What a nanobody meets on a DUF2188 domain, one swap at a time

The surface this binder covers is formed by two stretches of helix, the strand that lies near them and a few loop residues. Much of it is greasy, with isoleucine, valine, leucine, methionine and proline side chains on show, but charged and polar groups are mixed in. The target is a DUF2188 domain-containing protein from Phenylobacterium, and the sequence used may be one domain of it. The binder is a nanobody, a single antibody domain that reaches its target mainly through three loops, CDR1 to CDR3. Structures and binding effects alike are computed here, not measured in a laboratory.

Target sequence: MRTIEIVPAEGGWMVRSDAVENDLFFKSGASAESAAIRLAQGLADAGEHSDVQIYLRDGSLARRFTVPSIKRLEDVMALEMA
Starting nanobody: QVQLQESGGGLVQAGDSLRLSCAASGRTSSIDFMGWFRQAPGKEREFVAGIMFNPDITHYADFVKGRFTISRDNVKNTVYLQMNSLKPEDTAVYYCAALRGGNLYTGSGIKVYWGQGTQVTVSS

Modelled complex:
């Protein structure tokens, strides 16, 4: 399980993750969210789960969701076939 | 429970496009995922494309390679598969699937629903 965080920063938003070496800065929250989703999709393709956490300017958690690996989605669909 | 209705299949020529639709009805409020699988004669059913809801996150099989696009209607529980640059090897029955509730990590409490399938035939 990898962690991806979107946190406020001066003049914009920062994307942080244990899956990348450096924090990534974006001027808009929309661009930061798009980047976080693309990272989660890439991790899912690589067989990893992601926990995405999005914070507001006041530091409170606005959203949290998980992105399962593609392999896991395929396995669940196969196991639950009627 | 959940019923899935596919439409849009047919016979086309190589290079053509088709758009498949899948409408979900019934107990749709907790659908977490909808997607498409296909099965060609003599082959196992294989994943094509899917979309996880809230937020919408799309997934594609490697063989799609940008030729297919999955999308959904925000108001309805309907997903679409736009298939461009079709090849004879895309010939298969295409099944819509929906995943409702549960824990994706453990598989506990998940309910899976399948449509009846729609035939796509691509001639050379």
């Amino acid at each position: 399980m990898r962690t991806i965080e979107i946190v406020p920063a001066e003049g914009g938003w920062m994307v942080r993750s244990d899956a990348v070496e450096n924090d990534l800065f974006f001027k808009s929250g929309a661009s930061a969210e798009s980047a976080a989703i693309r990272l989660a999709q890439g991790l899912a393709d690589a067989g990893e789960h992601s926990d995405v956490q999005i914070y507001l300017r006041d530091g409170s958690l606005a959203r949290r969701f998980t992105v399962p690996s593609i392999k896991r989605l395929e396995d669940v669909m196969a196991l639950e076939m009627a | 429970q959940v019923q899935l209705q596919e439409s849009g299949g047919g016979l086309v020529q190589a290079g053509d496009s088709l758009r498949l639709s899948c409408a979900a009805s019934g107990r749709t409020s907790s659908i977490d995922f909808m997607g498409w699988f296909r099965q060609a004669p003599g082959k196992e059913r294989e994943f094509v494309a899917g979309i996880m809801f809230n937020p919408d996150i799309t997934h594609y099989a490697d063989f799609v390679k940008g030729r297919f696009t999955i999308s959904r209607d925000n108001v309805k529980n309907t997903v679409y598969l736009q298939m461009n640059s079709l090849k004879p090897e895309d010939t298969a029955v295409y099944y819509c699937a929906a995943l409702r509730g549960g824990n994706l990590y453990t598989g506990s409490g998940i309910k899976v629903y399948w449509g009846q399938g729609t035939q796509v035939t691509v001639s050379s």

Residues are numbered straight along each chain, not by an antibody scheme. In the starting model, CDR2 lies over the first helix and the strand: the binder's Ile57 packs against the target's Ile37, Gln41, Phe65 and Val67, while Thr58 hydrogen-bonds to Gln41. CDR3 runs along the second helix, where Leu104, Tyr105 and Thr106 each offer a backbone hydrogen bond to the target's Arg72. Framework residues Phe37, Arg45, Phe47 and Trp114 add contacts at the edge. Each round makes one swap in the parent, the best design so far, and a swap is carried forward only if it is predicted to improve binding.

Q: I'm tempted to drop p.Ile110His from the panel. Would that mean missing a better binder?
A: No, the prediction is that it binds about the same, so the parent stays. Ile110, in CDR3, rests against the target's Val76. His110 keeps that contact and adds Glu80, with a hydrogen bond to it. The binder's Phe33 also reaches Met77. Perhaps the polar gain is offset by the loss of a greasy side chain beside Val76.

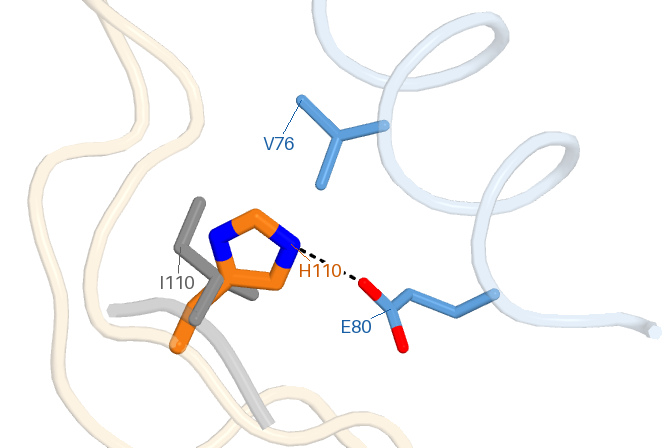
Close-up of p.Ile110His, with the old side chain in gray, the new one in orange and the target's Val76 and Glu80 in blue. These views use one predicted model apiece and draw its polar contacts as dashes; the description keeps to bonds found in a majority of the models.

Q: Is binding to the target worse or better with p.Leu104Met?
A: Neither, by prediction; it looks unchanged, and the parent stays. Leu104 sits in CDR3 against the target's Pro68 and Leu73, and its backbone hydrogen-bonds to Arg72. Met104 does all of that too, while the binder's Leu99 picks up Val76. Leucine and methionine are both greasy and similar in size, which probably explains the even result.

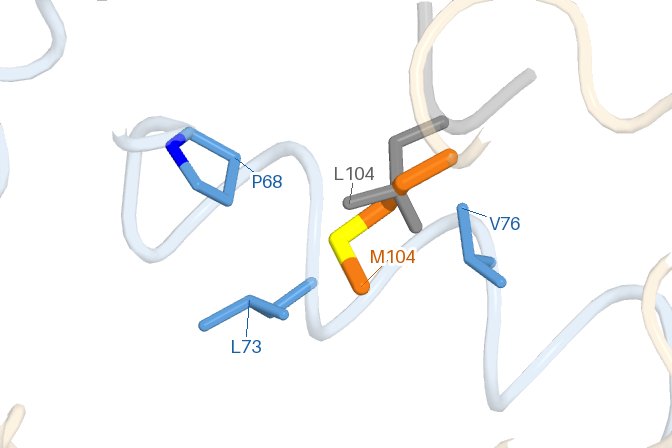
Close-up of p.Leu104Met, with the target's Pro68, Leu73 and Val76.

Q: With p.His59Leu, is binding to the target tightened or loosened?
A: Tightened, by the look of the model, so this swap is carried forward. His59, in CDR2, packs against the target's Ile70. Leu59 swaps that single contact for light touches spread over Gln41, Ala44, Val67, Pro68, Ile70 and Leu73. Most of those neighbors are greasy, so a greasy side chain plausibly suits them better than histidine's polar ring.

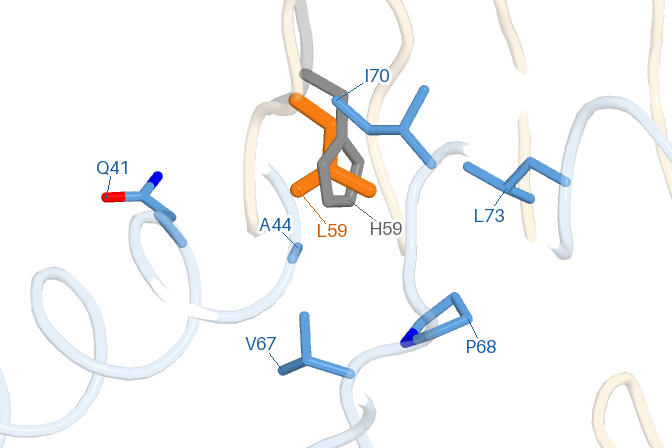
Close-up of p.His59Leu, with the target's Gln41, Ala44, Val67, Pro68, Ile70 and Leu73.

Q: After p.Leu59Ser, how well does this binder bind?
A: Probably far less well than before, so the parent keeps Leu59. The leucine's light contacts across both helices and the strand can't be compared with new ones, because the model doesn't settle on a reliable placement for the serine version. A likely reason for the large predicted drop is that serine is small and polar, and so offers little to a greasy neighborhood.

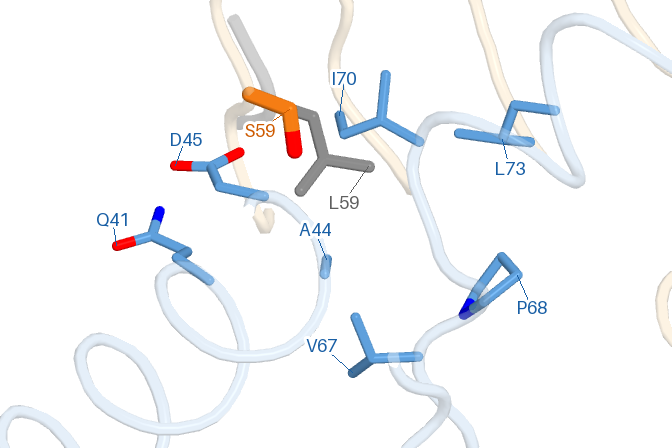
Close-up of p.Leu59Ser, with the target's Gln41, Ala44, Asp45, Val67, Pro68, Ile70 and Leu73.

Q: I'm tempted to drop p.Met52Glu from the panel. Would that mean missing a better binder?
A: No, drop it; binding is predicted to decline, and the parent stays. Met52, in CDR2, packs against the target's Pro68, and Glu52 still does. Nearby, though, the binder's Ile57 loses its contacts with Ile37 and Gln41. A negative charge beside greasy Pro68 may be a poor trade for methionine's uncharged side chain.

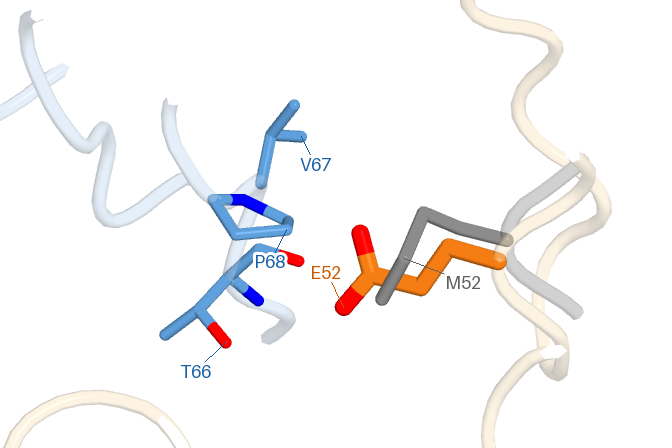
Close-up of p.Met52Glu, with the target's Thr66, Val67 and Pro68.

Q: Is binding to the target worse or better with p.Ile57Tyr?
A: Worse, according to the prediction, so Ile57 stays. This CDR2 residue packs against the target's Ile37, Gln41, Phe65 and Val67. Tyr57 keeps all but Gln41, and its side chain gains a hydrogen bond to the backbone of Thr66. Meanwhile the binder's Met52 loses Pro68. The new hydrogen bond apparently doesn't repay the cost of placing a larger, more polar side chain here.

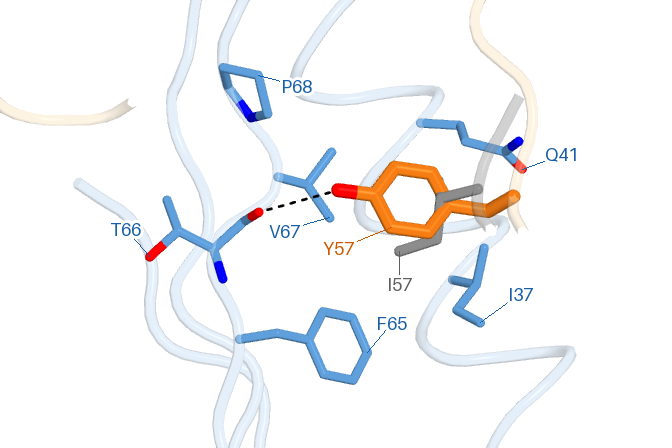
Close-up of p.Ile57Tyr, with the target's Ile37, Gln41, Phe65, Thr66, Val67 and Pro68.

Q: With p.Leu104Tyr, is binding to the target tightened or loosened?
A: Seemingly neither; the predicted binding is about the same, and the parent stays. In this parent, Leu104 touches the target's Pro68, Leu73 and Val76. Tyr104 keeps only Pro68, along with the backbone hydrogen bond to Arg72. Elsewhere, the binder's Met52 gains Val67 and Leu59 gains Gln41. Those gains may make up for what Tyr104 gives up.

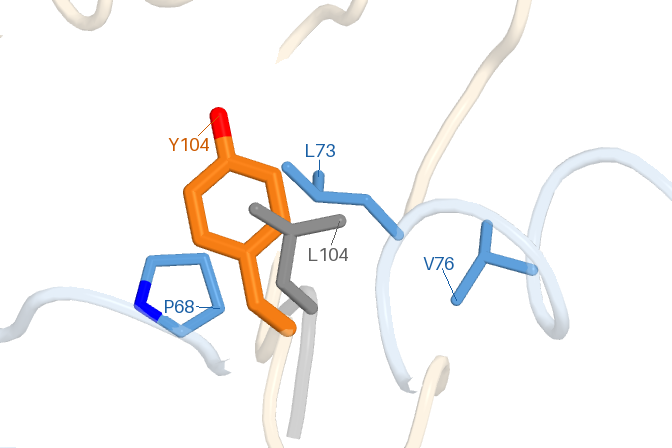
Close-up of p.Leu104Tyr, with the target's Pro68, Leu73 and Val76.

Q: After p.Leu59Ile, how well does this binder bind?
A: Probably less well than before, so Leu59 is kept again. Its light, wide spread of touches narrows to one packing contact, between Ile59 and the target's Ile70. The binder's Leu99 gains Val76, but the prediction still falls. Isoleucine is as greasy as leucine and the same size, so the difference probably lies in its shape, which branches closer to the backbone.

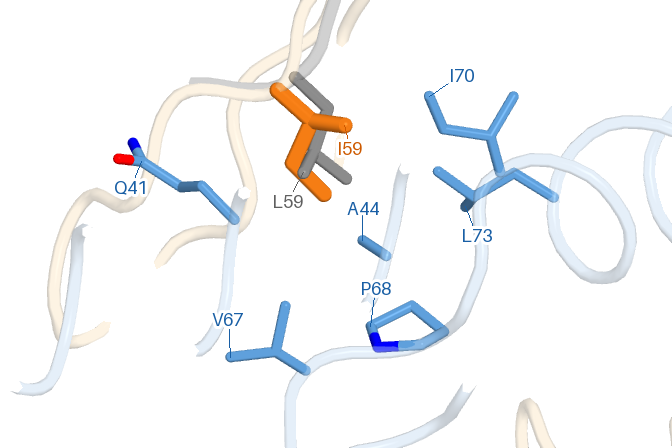
Close-up of p.Leu59Ile, with the target's Gln41, Ala44, Val67, Pro68, Ile70 and Leu73.

Q: I'm tempted to drop p.Met52Tyr from the panel. Would that mean missing a better binder?
A: No, drop it; the model expects weaker binding, and the parent stays. Met52 packs against the target's Pro68, and so does Tyr52, with no other contact change to report. The contacts therefore don't explain the decline. Tyrosine is bulkier and more polar than methionine, which may matter in this part of CDR2.

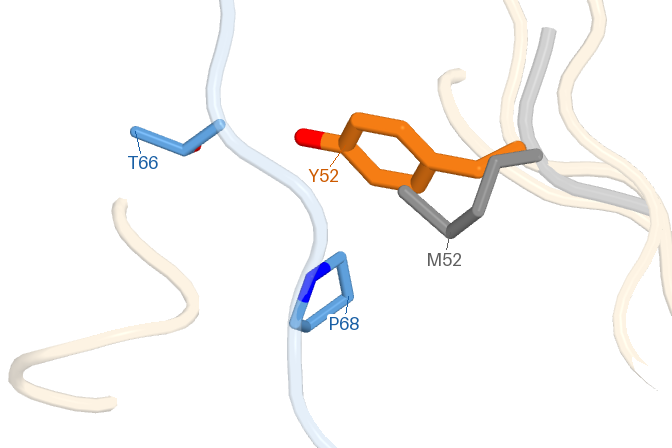
Close-up of p.Met52Tyr, with the target's Thr66 and Pro68.

Q: Is binding to the target worse or better with p.Tyr105Ile?
A: Better, the prediction says, and the swap joins Leu59 in the new parent. Tyr105, in CDR3, packs against the target's Met1 and His49 while its backbone hydrogen-bonds to Arg72. Ile105 keeps all three and adds Thr66 and Pro68. Leu59 also gains Gln41, though Leu104 loses Val76. A compact, fully greasy side chain plausibly sits more comfortably beside Met1 and Pro68 than tyrosine does.

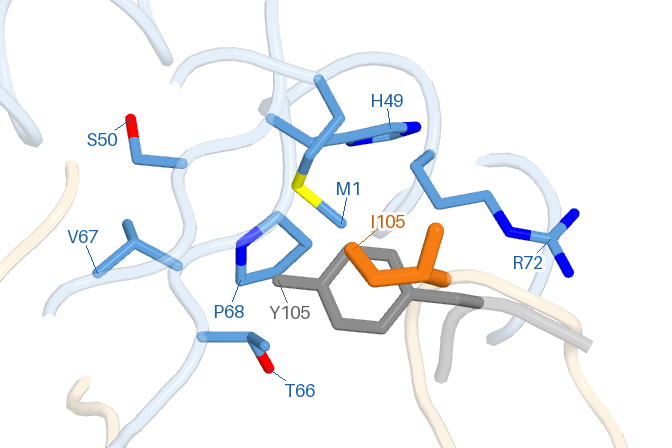
Close-up of p.Tyr105Ile, with the target's Met1, His49, Ser50, Thr66, Val67, Pro68 and Arg72.

Q: With p.Ile105His, is binding to the target tightened or loosened?
A: Loosened, by the look of the model, so Ile105 stays. His105 still meets the target's Met1, His49 and Thr66, and its backbone keeps the hydrogen bond to Arg72. It also gains a hydrogen bond to His49, but loses Pro68. The extra polar contact seems not to compensate for giving up a greasy side chain.

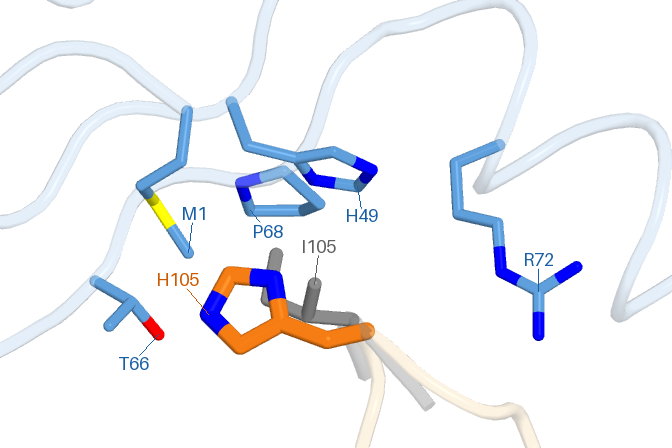
Close-up of p.Ile105His, with the target's Met1, His49, Thr66, Pro68 and Arg72.

Q: After p.Asp56Pro, how well does this binder bind?
A: Probably about as well as before, and the parent is unchanged. Asp56 is in CDR2 but has no lasting contact with the target, and neither does Pro56. Small gains appear elsewhere in the binder: Phe33 and Ala97 each touch Met77, and Met52 touches Val67. With no direct contact at stake, a muted effect is unsurprising.

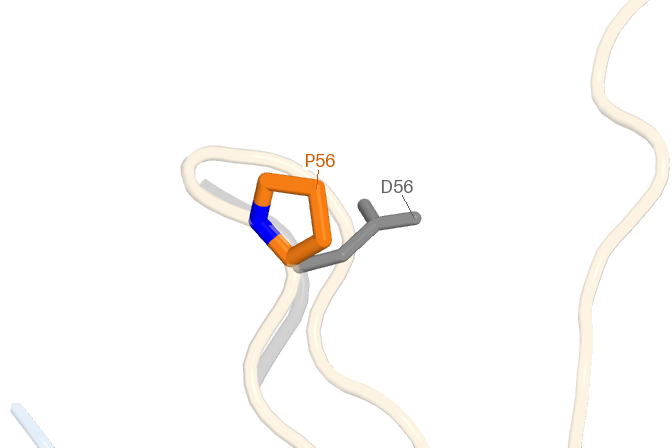
Close-up of p.Asp56Pro, where no target residue is close enough to be drawn.

Q: I'm tempted to drop p.Pro55Tyr from the panel. Would that mean missing a better binder?
A: No, it is predicted to bind about the same, so Pro55 stays. This CDR2 proline packs against the target's Arg63 and Phe65. Tyr55 reaches further, adding Glu33, Ile37 and Ile54, and the binder's own Asn54 gains Phe65. The contacts alone would suggest an improvement, and they don't explain why none is predicted.

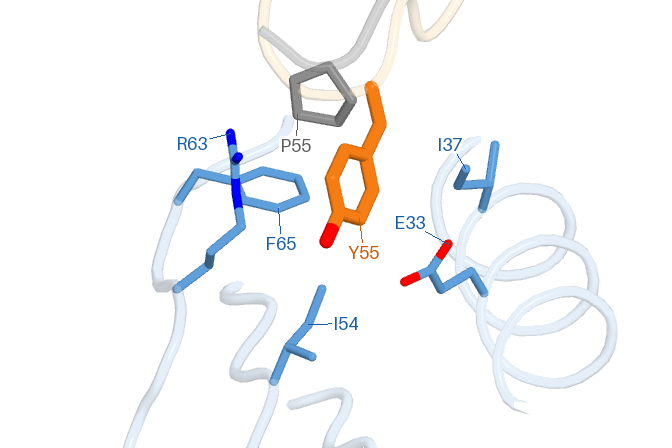
Close-up of p.Pro55Tyr, with the target's Glu33, Ile37, Ile54, Arg63 and Phe65.

Q: Is binding to the target worse or better with p.Ile57His?
A: Far worse, by prediction, and Ile57 remains in the parent. Ile57 here packs against the target's Ile37, Gln41 and Phe65. His57 keeps Ile37 and Phe65 and trades Gln41 for Val67. The number of neighbors hardly changes, so the likelier problem is chemical: a polar ring has replaced a greasy side chain among greasy residues.

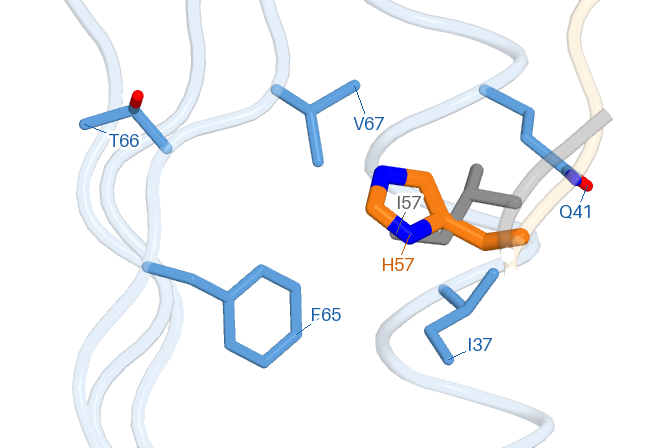
Close-up of p.Ile57His, with the target's Ile37, Gln41, Phe65, Thr66 and Val67.

Q: With p.Phe33Leu, is binding to the target tightened or loosened?
A: Seemingly neither, as the model has it, so the parent stays. Phe33, in CDR1, packs against the target's Leu73, and Leu33 does the same. Met52 gains Val67, while Leu104 loses its backbone hydrogen bond to Arg72. Both side chains are greasy, which may be enough for this contact.

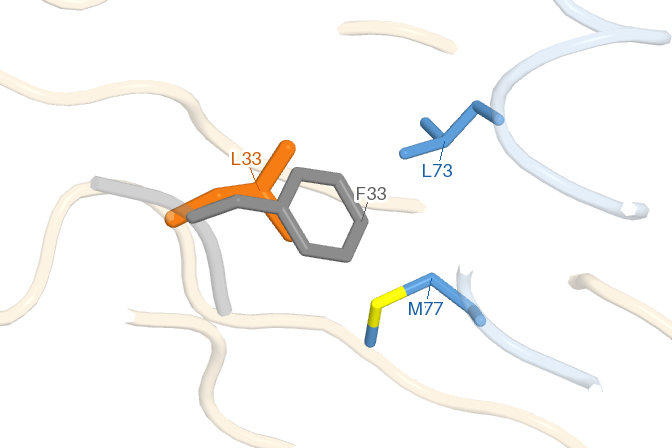
Close-up of p.Phe33Leu, with the target's Leu73 and Met77.

Q: After p.Ile110Phe, how well does this binder bind?
A: Probably about as well as before, leaving the parent as it was. Phe110 keeps the CDR3 contact with the target's Val76. Around it, Phe33 gains Met77 and Leu104 gains Val76, but Ile105 and Thr106 lose their backbone hydrogen bonds to Arg72. The added greasy contacts and the lost hydrogen bonds may roughly cancel.

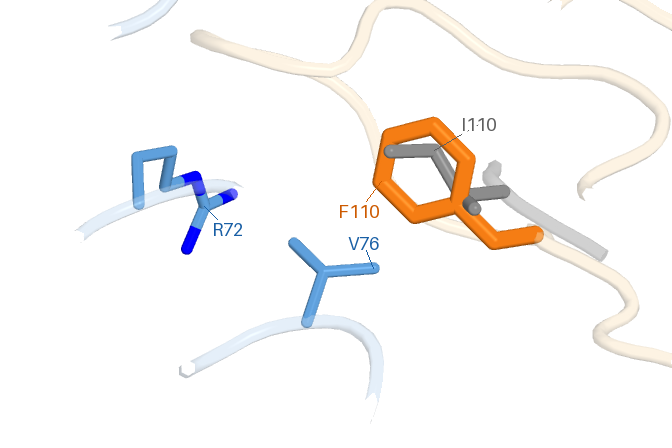
Close-up of p.Ile110Phe, with the target's Arg72 and Val76.

Q: I'm tempted to drop p.Thr58Leu from the panel. Would that mean missing a better binder?
A: No, predicted binding is about the same, and Thr58 stays. In this parent, Thr58 holds the target's Gln41 through a hydrogen bond from its own backbone, in CDR2. Leu58 can make the same bond, since it doesn't depend on the side chain. The binder's Phe47 also gains a backbone hydrogen bond to Glu74, without a visible benefit in the prediction.

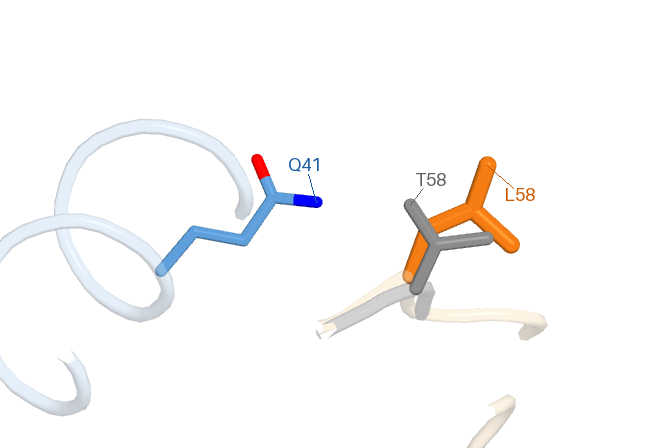
Close-up of p.Thr58Leu, with the target's Gln41.

Q: Is binding to the target worse or better with p.Met52Tyr, now tried in the parent that carries Ile105?
A: Worse, the model predicts, just as it did in the earlier parent, so Met52 stays. Tyr52 again keeps the contact with the target's Pro68, and this time Leu104 gains Val76. As before, the contacts don't account for the loss, though tyrosine's extra bulk and polarity remain possible reasons.

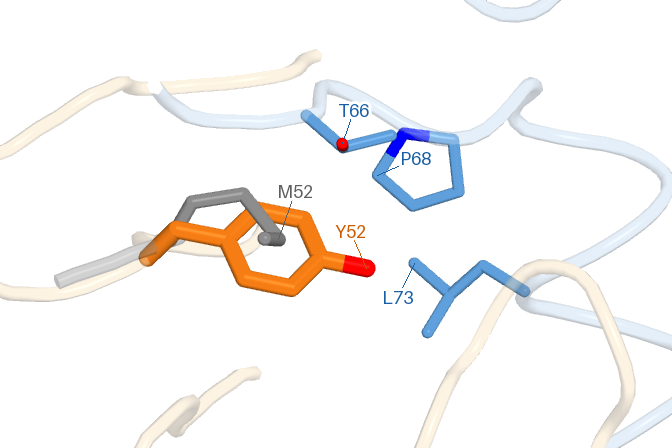
Close-up of p.Met52Tyr in the later parent, with the target's Thr66, Pro68 and Leu73.

Q: With p.Gly107Leu, is binding to the target tightened or loosened?
A: Tightened, by the look of the model, and the swap is carried forward. Gly107, in CDR3, only grazes the target's Arg72. Leu107 packs against Arg72, Asp75, Val76 and Leu79. Other contacts shift: Arg45 trades Met81 for Met77, Met52 gains Val67 and Pro55 gains Ile37, while Leu99 loses Met77 and Leu104 loses its backbone hydrogen bond to Arg72. Glycine has no side chain to offer, so the likely gain is new greasy contact with Val76 and Leu79.

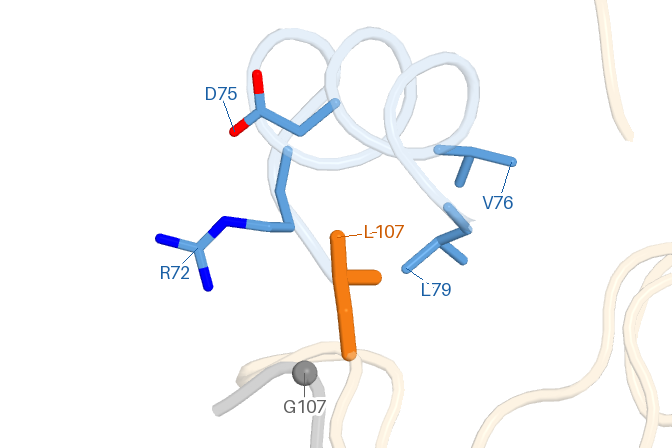
Close-up of p.Gly107Leu, with the target's Arg72, Asp75, Val76 and Leu79.

The rounds end here, and the best design is the one carrying p.His59Leu, p.Tyr105Ile and p.Gly107Leu. It is predicted to bind far better than the starting nanobody, and its modelled interface is a confident one. Each swap brought a predicted improvement when it was added, but how much each contributes to the total isn't separated.

Final nanobody: QVQLQESGGGLVQAGDSLRLSCAASGRTSSIDFMGWFRQAPGKEREFVAGIMFNPDITLYADFVKGRFTISRDNVKNTVYLQMNSLKPEDTAVYYCAALRGGNLITLSGIKVYWGQGTQVTVSS

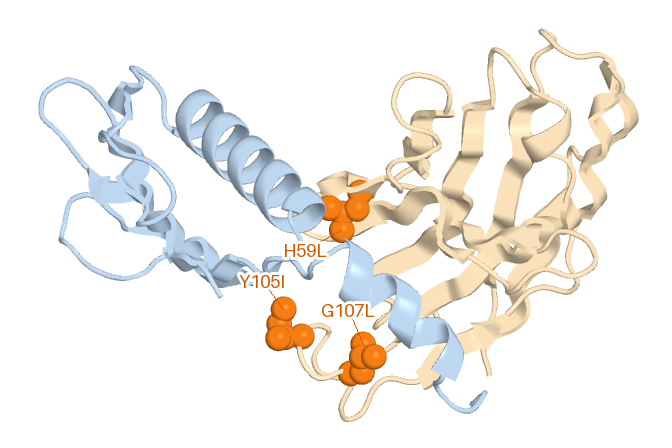
The whole final complex, with the target in pale blue, the binder in pale orange and the side chains that differ from the start as orange spheres.

What does this target want from a binder? The predictions favor greasy side chains of the right shape at a few central positions. At 59, leucine does best among the target's Gln41, Val67, Ile70 and Leu73; histidine and isoleucine trail it, and serine is far worse. At 57, isoleucine suits Ile37 and Phe65, and neither tyrosine nor histidine replaces it, even when tyrosine adds a hydrogen bond. At 52, methionine is preferred beside Pro68 over glutamate or tyrosine, for reasons the contacts leave open.

In CDR3, isoleucine at 105 is favored over tyrosine and histidine near Met1, His49 and Pro68. Leucine at 107 is favored over glycine along Arg72, Asp75, Val76 and Leu79, though no other side chain was tried there. Positions 33, 55, 56, 58, 104 and 110 tolerate the swaps tested, so they look like places to adjust other properties with little predicted cost.

The thing to avoid, on these predictions, is putting polar or charged groups at 52, 57, 59 or 105 in the hope that a new hydrogen bond will pay for them. Nor is a longer list of contacts a promise of tighter binding: tyrosine at 55 touches more of the target and is predicted to gain nothing.